Designing a helical binder for a cAMP-binding domain protein

A methionine, set among leucines along one helix, marks a hydrophobic stretch of this cAMP-binding domain-containing protein from Gammaproteobacteria. Arginines lie on a neighbouring helix and on nearby strands.

Target sequence: MDIRVTVHPHQTFISECDPFNGLAQEILEFLEAGASVLAFKRGQLVYDSESTSAGFYLVMSGQVKQSIFSADGAERVIRIISRGGAFGASTLFTEQPARVTTYAMLDGEALVLRRALIRKAVQTWPEFADRMLRHMSVKLYGLVGDLETCCLKSATQRVASYLAGIAADKSPHELVIEVTLPAPKSVVASTLDLTPETFSRELHRLSANGLIQVSRNRVAIHDLDRLRCLDCRG

Starting minibinder, 78 residues: DDDDDDDDDEKEKRRRKLNKILKKLLKKLARLVFKMRKIMKNGDDDDGGDEFFEGFDKFAMLQREAEIELAKRKSSRR

A model of the two together, with the target as the first chain:
């Protein structure tokens, strides 16, 4: 009676996630053996209810957003996370609650690596401890960079830089690169510290200048180099 | 754009304050990374576990500081 095993064979997926790519097989087996799956629905607060606390999450499908709320309740979306992305590291080693709130934008699933599992791996394998240190360092340097960018770039620069960034993973063989916005415009605007109205106005401006063409959530980029130049120019 | 002159003065003040905050965060981060890597190499003998975990706690605190600063940009104005 072995058909009732509920653990999914997630080693391949784990080994492809950025913080864990290239880990030794024994570590991957340890992580998979302790992993569980959390299904989430759009709009859901993404973490187990009060019965499970801190964990490291690897998004297998769907999409989540992470937000900070100001004292007056204004939302600032910090990050949109899709398949292959990770979150939750900041709570793995402290008893303090996360400062960000994570909500599902789309139905999906995440692998959950509970705090105890991660802490045991850190204690057992120096290579895993190094990976967690790298992951947290990269995240923090990225946040500091995002803060600098938000304070120093114009709305046009933020939008141009964002579009150039999501286009970077596309094939360079095309004269026109088509990208799809990963979330509704209001959410994307929030990640850039822009109102939805300003974001739409900047998209219109770039389109009027012949740099892009917008259709619903798709953006055709006609000249990636010129978009990048807008970021540099100021 | 002409509001840039007055906005430039306010922008420059906020830029200097932000750069000061960024320098502090980067120094704390670099110091923490250096400490933790040193503990990983040498502290395995003894109390490396507890001190090492305290290092990750400090990363979480630095991350919270950065996130709070990101949130303040609109909220403090508004």
């Amino acid at each position: 009676m072995d058909i009732r095993v509920t653990v999914h064979p997630h080693q391949t997926f784990i080994s492809e996630c950025d913080p864990f790519n290239g880990l030794a097989q024994e570590i991957l087996e340890f992580l998979e053996a302790g992993a569980s799956v959390l299904a989430f629905k759009r709009g859901q607060l993404v973490y187990d209810s009060e019965s499970t606390s801190a964990g490291f999450y690897l998004v297998m499908s769907g999409q989540v957003k992470q937000s900070i709320f100001s004292a007056d309740g204004a939302e600032r979306v910090i990050r949109i996370i899709s398949r292959g992305g990770a979150f939750g590291a900041s709570t793995l080693f402290t008893e303090q609650p996360a400062r960000v709130t994570t909500y599902a934008m789309l139905d999906g699933e995440a692998l959950v690596l509970r705090r105890a599992l991660i802490r045991k791996a850190v204690q057992t394998w120096p290579e895993f401890a190094d990976r967690m240190l790298r992951h947290m360092s990269v995240k923090l340097y990225g946040l500091v960079g995002d803060l600098e960018t938000c304070c120093l770039k114009s709305a046009t620069q933020r939008v141009a830089s964002y579009l150039a960034g999501i286009a970077a993973d596309k094939s360079p063989h095309e004269l026109v690169i088509e990208v799809t916005l990963p979330a509704p415009k209001s959410v994307v605007a929030s990640t850039l510290d822009l109102t939805p109205e300003t974001f739409s106005r900047e998209l219109h401006r770039l389109s009027a200048n012949g740099l892009i063409q917008v259709s619903r959530n798709r953006v055709a980029i006609h000249d990636l180099d010129r978009l990048r130049c807008l970021d540099c120019r100021g | 754009d002409d509001d840039d002159d007055d906005d430039d003065d306010e922008k420059e003040k906020r830029r200097r304050k932000l750069n000061k905050i960024l320098k502090k965060l980067l120094k704390k981060l670099a110091r923490l990374v250096f400490k933790m890597r040193k503990i990983m190499k040498n502290g395995d003998d003894d109390d490396g576990g507890d001190e090492f975990f305290e290092g990750f706690d400090k990363f979480a605190m630095l991350q919270r500081e950065a996130e709070i600063e990101l949130a303040k940009r609109k909220s403090s104005r508004r």

All structures and effects on binding were computed, not measured, and may be mistaken. Each round was compared with the parent, the best design up to that point. Mutated residues belong to the binder, and the residues they touch belong to the target.

Round 1. Gly49Leu/Arg64Val changed two positions in the binder's second helix. The starting design had no reliable pose, so neither old residue had assignable contacts. The variant ranked higher and became the parent. Leu49 found no lasting partner, while Val64 grazed Ser90, Ala98, Arg99 and Val100. Such light contacts explained little, although replacing glycine may have steadied the helix, and removing an arginine may have eased repulsion near target Arg99.

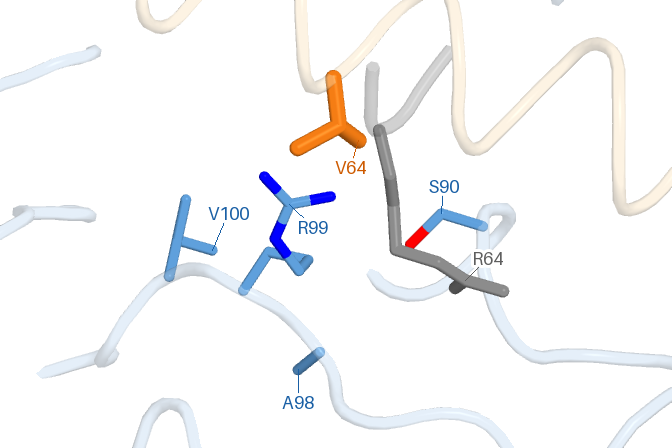
Arg64Val near target Ser90, Ala98, Arg99 and Val100, with the old side chain in gray, the new one in orange and the target's residues in blue. Here and below, any dashes link polar atoms that lie close in one sampled model; the text goes by what most predictions agree on, which may be fewer bonds.

Round 2. Leu22Phe/Phe53Trp enlarged a side chain in each helix. Leu22 had rested on Val144, and Phe53 on Phe93, Arg119 and Val122. The pair was predicted to impair binding and was dropped. The model could no longer place the binder with confidence, perhaps because one or both larger rings did not fit.

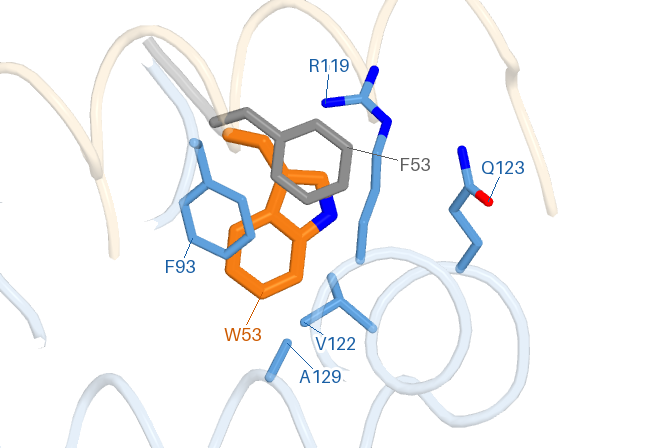
Phe53Trp laid onto the parent's pose, beside target Phe93, Arg119 and Val122.

Round 3. In Phe52His/Asp57Tyr, the old phenylalanine had packed against Val122 and Leu133, while the aspartate had hydrogen-bonded to Thr94 and to the backbone of Phe93 and Thr94. This variant was a far poorer predicted binder, and the parent stayed. No dependable pose emerged. Histidine may have been too polar for its hydrophobic neighbours, or tyrosine too bulky to replace a small hydrogen-bond acceptor.

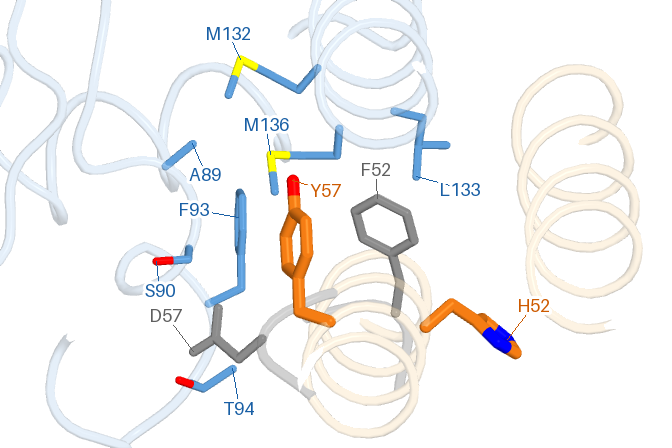
Phe52His/Asp57Tyr with target Phe93, Thr94, Met132, Leu133 and Met136.

Round 4. Ala71Glu/Arg73Met altered the far end of the second helix, where Ala71 had brushed Ile78 and Arg73 had lain against Cys150, hydrogen-bonding to its backbone. The mutations were predicted to strengthen binding, and both were kept. Glu71 packed on Arg76 and Ile78 and made a backbone hydrogen bond to Arg76. Met73 settled against Leu147, Cys150 and Cys151, a largely nonpolar patch that plausibly suited a flexible, uncharged side chain. Elsewhere, binder Arg77 no longer sat close to the like charge of target Arg158.

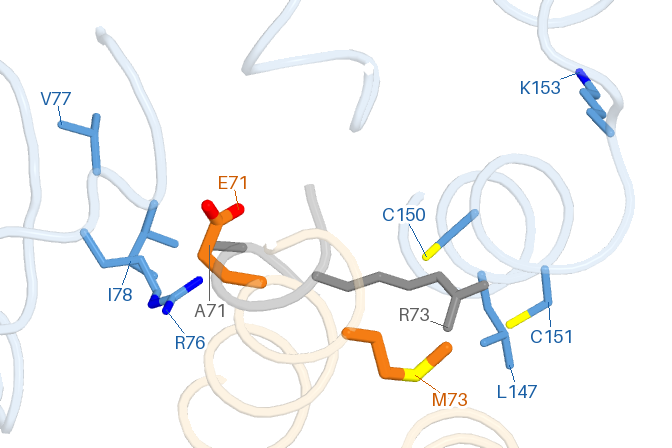
Ala71Glu/Arg73Met with target Arg76, Ile78, Leu147, Cys150 and Cys151.

Round 5. Phe56Thr/Ala60Met shrank one side chain and lengthened another a turn away. Binder Phe56 had touched Phe93, Met132, Leu133 and Met136, and Ala60 only Ser90. Predicted binding was essentially unchanged, so the parent was retained. Thr56 kept only Met136, but Met60 reached Ala89, Ser90 and Met136. The longer residue may have made up for the packing lost with the ring.

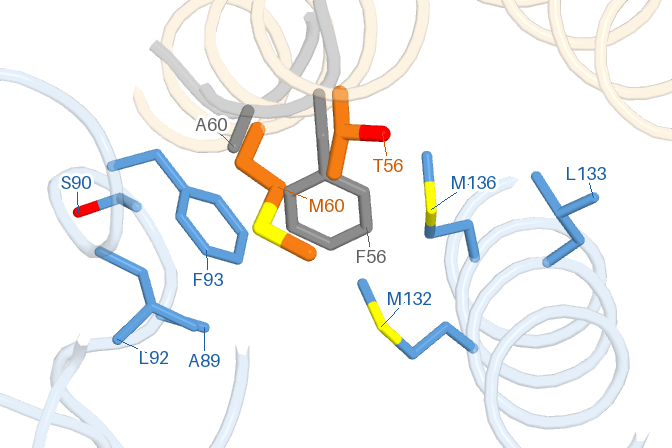
Phe56Thr/Ala60Met with target Ser90, Phe93, Met132, Leu133 and Met136.

Round 6. Phe53Met/Asp57Glu replaced a ring lying on Phe93, Arg119, Val122 and Gln123, and an aspartate that packed on Thr91 and hydrogen-bonded to Phe93 and Thr94. The result was more likely to bind, by the model, and took over as parent. The pose shifted: Met53 packed against Arg115, Ile118 and Arg119, and Glu57 lay by Ser53 and Ala54, forming a salt bridge with Arg115. Binder Leu29 and Leu32 also gained contact with target Met136. Glutamate's extra reach and methionine's flexibility probably suited this arginine-rich surface, though their contributions could not be separated.

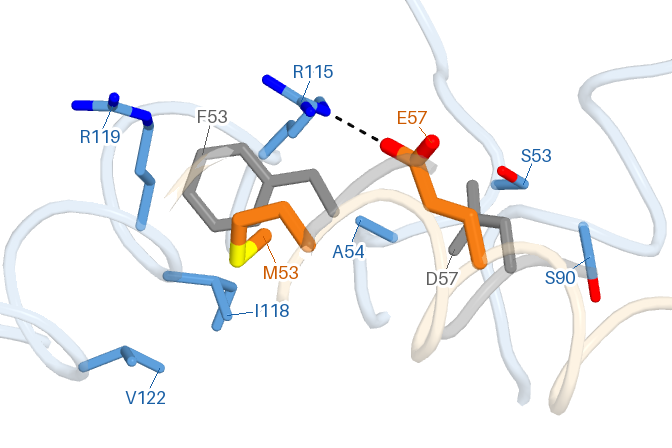
Phe53Met/Asp57Glu with target Ser53, Ala54, Arg115, Ile118 and Arg119.

Round 7. Leu25Phe/Phe56Arg changed two hydrophobic contacts. Leu25 had met Leu140, and binder Phe56 had met Ala54, Met132, Met136 and the target's own Phe56. The variant ranked far lower and was discarded, with no convincing pose. Since threonine had been tolerated at 56 alongside Met60, burying a charge seemed a likelier problem than losing the ring. Crowding at 25 may also have contributed.

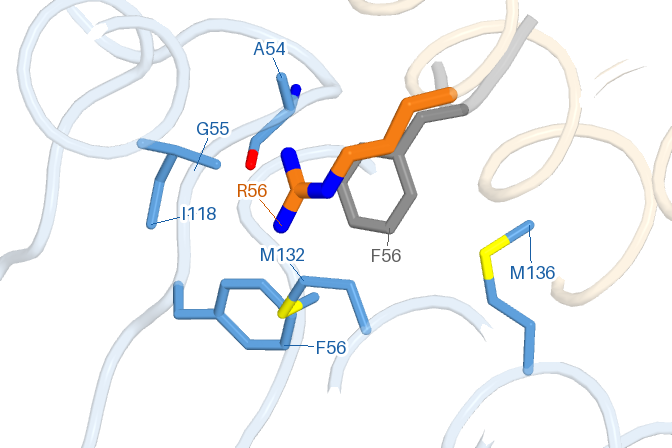
Phe56Arg laid onto the parent's pose, among target Ala54, Phe56, Met132 and Met136.

Round 8. Asp50Gln/Phe59Leu exchanged an aspartate salt-bridged to Arg119 and a phenylalanine resting on Met136. It was predicted to weaken binding greatly, leaving the parent in place. Leu59 still touched Met136, but Gln50 held no partner, and the pose moved, rearranging the first helix's contacts. A neutral amide cannot form a salt bridge, which was a plausible cause of the decline.

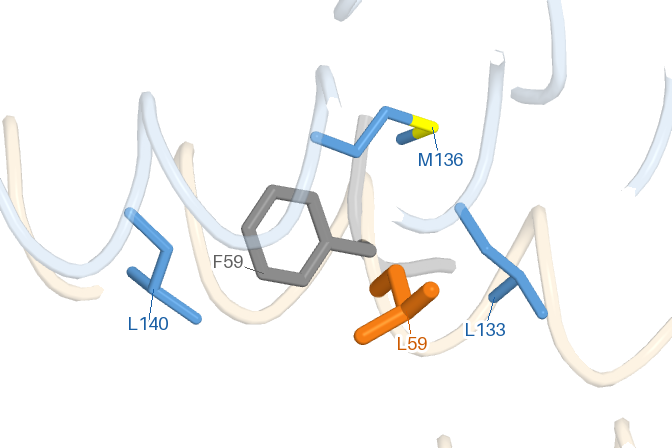
Phe59Leu beside target Leu133, Met136 and Leu140.

Round 9. Before Met36Trp/Asp50Ala, the methionine had packed on Ala129 and Leu133, and the aspartate had paired with Arg119. The variant was much less likely to bind, by the model, and was set aside. Trp36 kept both contacts and added Pro126, whereas Ala50 only skimmed Arg119. Binder Asp46 lost its own salt bridge to that arginine. The extra packing apparently could not offset the lost charge pairs, though tryptophan's bulk may have carried its own cost.

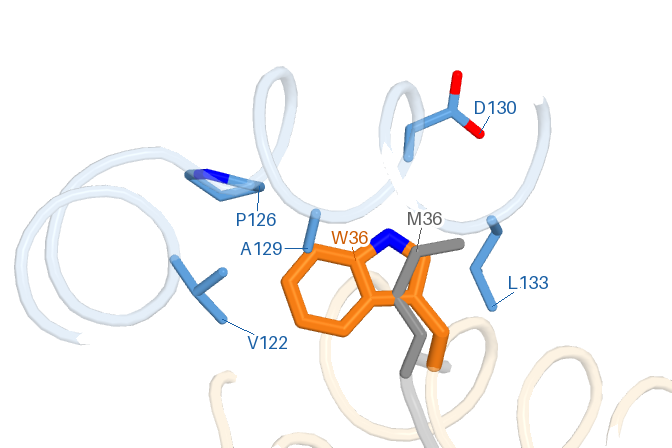
Met36Trp beside target Pro126, Ala129 and Leu133.

Round 10. Glu57Gln/Arg78Asp neutralized the glutamate that bridged to Arg115 and reversed the charge of a terminal residue with no lasting contact. The design ranked lower and was not kept. Asp78 remained free, while Gln57 hydrogen-bonded to Thr94 and to the backbone of Ser90, Phe93 and Thr94, much as the earlier aspartate had. Binder Leu29 and Leu32 left target Met136. Both length and charge therefore seemed useful at 57 for engaging Arg115.

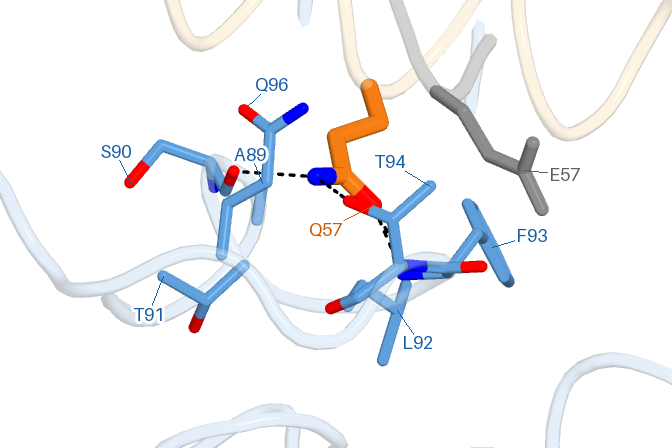
Glu57Gln with target Ser90, Thr91, Phe93 and Thr94.

Round 11. Leu32Pro/Val64Leu involved a leucine packed on Met136 and a valine in light contact with Ser90, Thr91 and Val100. A poorer predicted binder resulted, and the parent stood. Leu64 packed on Val100, but Pro32 lost touch with the target, and in the shifted pose binder Leu22 and Leu26 left Leu143 and Leu140. Proline lacks the amide hydrogen that a helix needs and may have distorted the first helix.

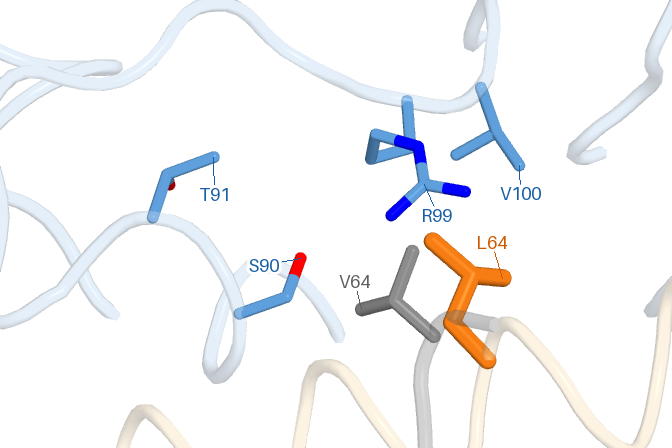
Val64Leu near target Ser90, Thr91, Arg99 and Val100.

Round 12. Asp50Asn/Glu65Arg replaced two acids, the first paired with Arg119 and the second just reaching Arg99. The change was predicted to impair binding severely and was rejected. Neither new residue held a contact, the pose shifted, and binder Asp46 again lost Arg119. Asparagine is nearly the shape of aspartate, which pointed to charge as the important feature at 50, although Arg65 may also have been repelled by target Arg99.

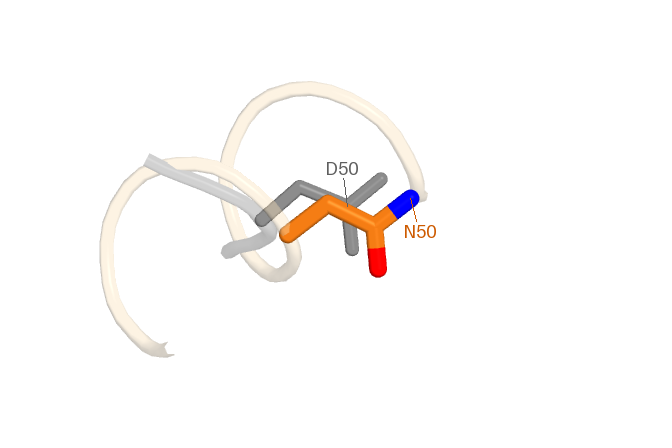
Asp50Asn, with the old binder laid onto the new pose and no target residue close enough to be drawn.

Round 13. Leu25Gly/Arg78Trp removed a side chain that had packed on Leu140 and put a large ring at the unengaged terminus. This design ranked far below the parent and went no further. Gly25 scarcely reached Leu140, and Trp78 only brushed Arg76. Glycine probably left a gap and loosened the helix, consistent with binder Leu29 and Leu32 losing Met136.

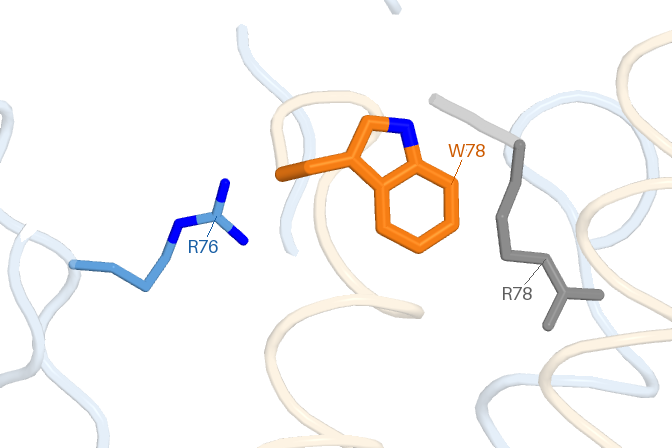
Arg78Trp near target Arg76, with the old binder laid onto the new pose.

Round 14. In Leu22Met/Met53Arg, the leucine had sat against Leu143, Val144 and Leu147, and the methionine against Arg115, Ile118 and Arg119. Binding was predicted to weaken sharply, so neither mutation was adopted. The binder had no trustworthy placement. An arginine between two target arginines would be expected to meet repulsion, though a cost from losing leucine's branched shape at 22 could not be excluded.

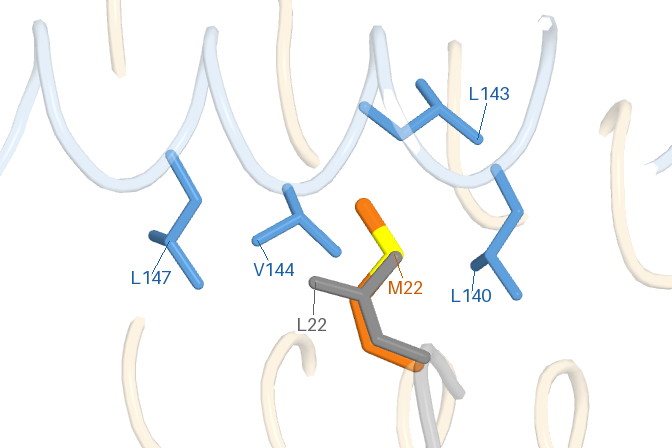
Leu22Met laid onto the parent's pose, with target Leu140, Leu143, Val144 and Leu147.

Round 15. Leu49Glu/Met53Leu altered neighbouring turns of the second helix. Leu49 had by now come to rest on Arg119, Val122 and Gln123, with Met53 on Arg115, Ile118 and Arg119. The variant was less likely to bind, by the model, and the parent remained. In a shifted pose, Glu49 touched only Gln123 and formed no salt bridge, while Leu53 lay on Phe93, Arg119 and Val122, as phenylalanine once had. Position 49 seemed to favor nonpolar packing, and 53 an unbranched, uncharged chain.

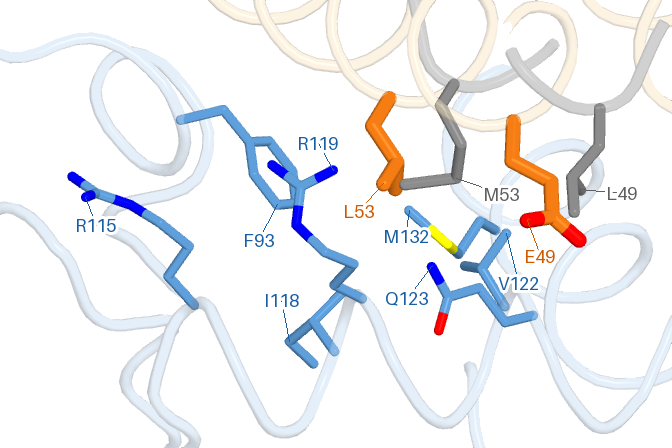
Leu49Glu/Met53Leu with target Phe93, Arg115, Arg119, Val122 and Gln123.

Round 16. Val33Ile/Glu67Arg enlarged a valine touching Leu133 and reversed the charge of a glutamate paired with Arg79. The outcome was a much poorer predicted binder, which was abandoned. Ile33 made only slight contact with Leu133. Arg67 packed on Ile78 and Leu143 and found a salt bridge with Asp146, but the pose moved, and the binder lost contacts at Met136 and Arg119. The new ion pair apparently did not repay those losses.

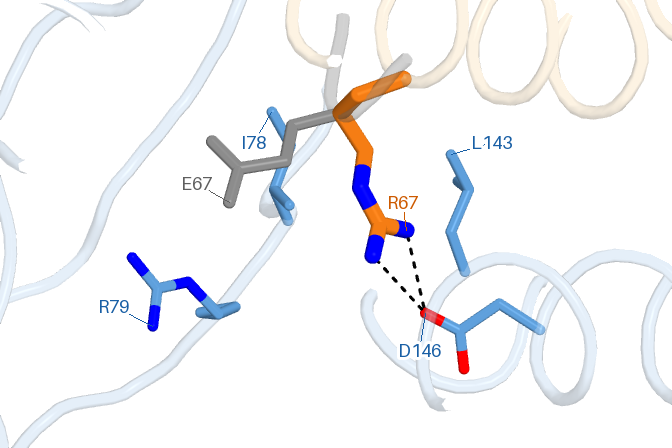
Glu67Arg with target Ile78, Arg79, Leu143 and Asp146.

Round 17. Val33Ala/Glu71Asp shortened side chains that had packed on Leu133 and Ile78, respectively. The pair ranked lower and was not carried forward. Asp71 made a salt bridge and a backbone hydrogen bond with Arg76 but no longer packed on Ile78, and Ala33 hardly met Leu133. Lost nonpolar contact may have outweighed the added charge pair.

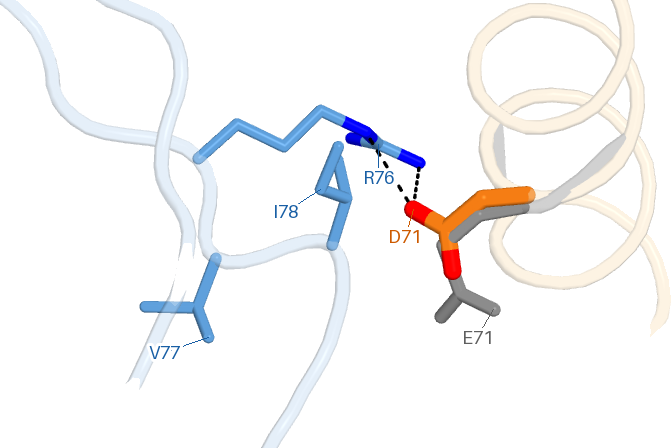
Glu71Asp near target Arg76, Val77 and Ile78, with the old binder laid onto the new pose.

Round 18. Gly43Pro/Asp50Glu changed a loop glycine without a steady partner and the aspartate paired with Arg119. The mutations were predicted to improve binding and were both kept. Glu50 formed salt bridges with both Arg115 and Arg119, and Pro43 made a backbone hydrogen bond to Gln123. Binder Glu65 also paired with target Arg99. Unlike the three neutral replacements at 50, glutamate kept the charge and extended its reach, while proline may have stiffened the loop between the helices.

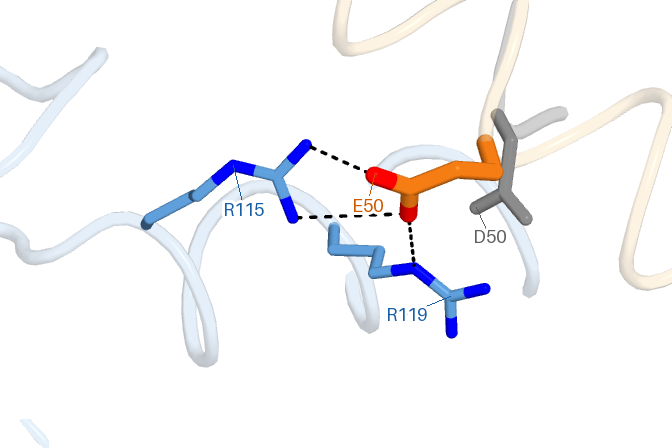
Asp50Glu with target Arg115 and Arg119.

That variant was the best design overall. It carried Gly43Pro/Gly49Leu/Asp50Glu/Phe53Met/Asp57Glu/Arg64Val/Ala71Glu/Arg73Met, ranked far higher than the start, and had a confidently predicted interface.

Final sequence: DDDDDDDDDEKEKRRRKLNKILKKLLKKLARLVFKMRKIMKNPDDDDGLEEFMEGFEKFAMLQVEAEIELEKMKSSRR

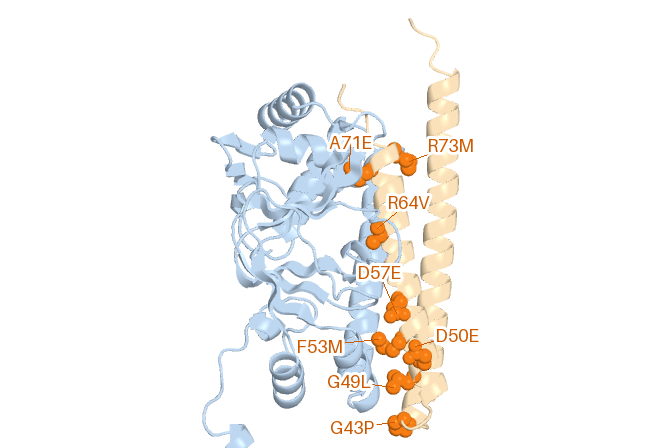
The final complex, with the target in pale blue, the binder in pale orange and the side chains that differ from the start as orange spheres.

The predictions favored a hydrophobic face bordered by acids, with the caution that mutations were always tested in pairs. Binder leucines 18, 22, 25, 26, 29 and 32, together with Met36, followed the target helix from Leu147 to Ala129. Binder Phe52, Phe56 and Phe59 added packing around target Leu133 and Met136, and Met73 covered Leu147, Cys150 and Cys151.

Around target Arg115 and Arg119, the model preferred glutamates at binder positions 50 and 57, supported by Asp46, with leucine at 49 and a flexible methionine at 53. Farther along, binder Glu65, Glu67 and Glu71 met target Arg99, Arg79 and Arg76.

The predictions argued against neutralizing the acids at 50 and 57, placing arginine near the target's arginines or among its hydrophobic residues, and putting glycine or proline in the first helix. Larger rings at 22, 25, 36 and 53 appeared only in lower-ranked designs. A new contact was generally not enough when established ones were lost with it.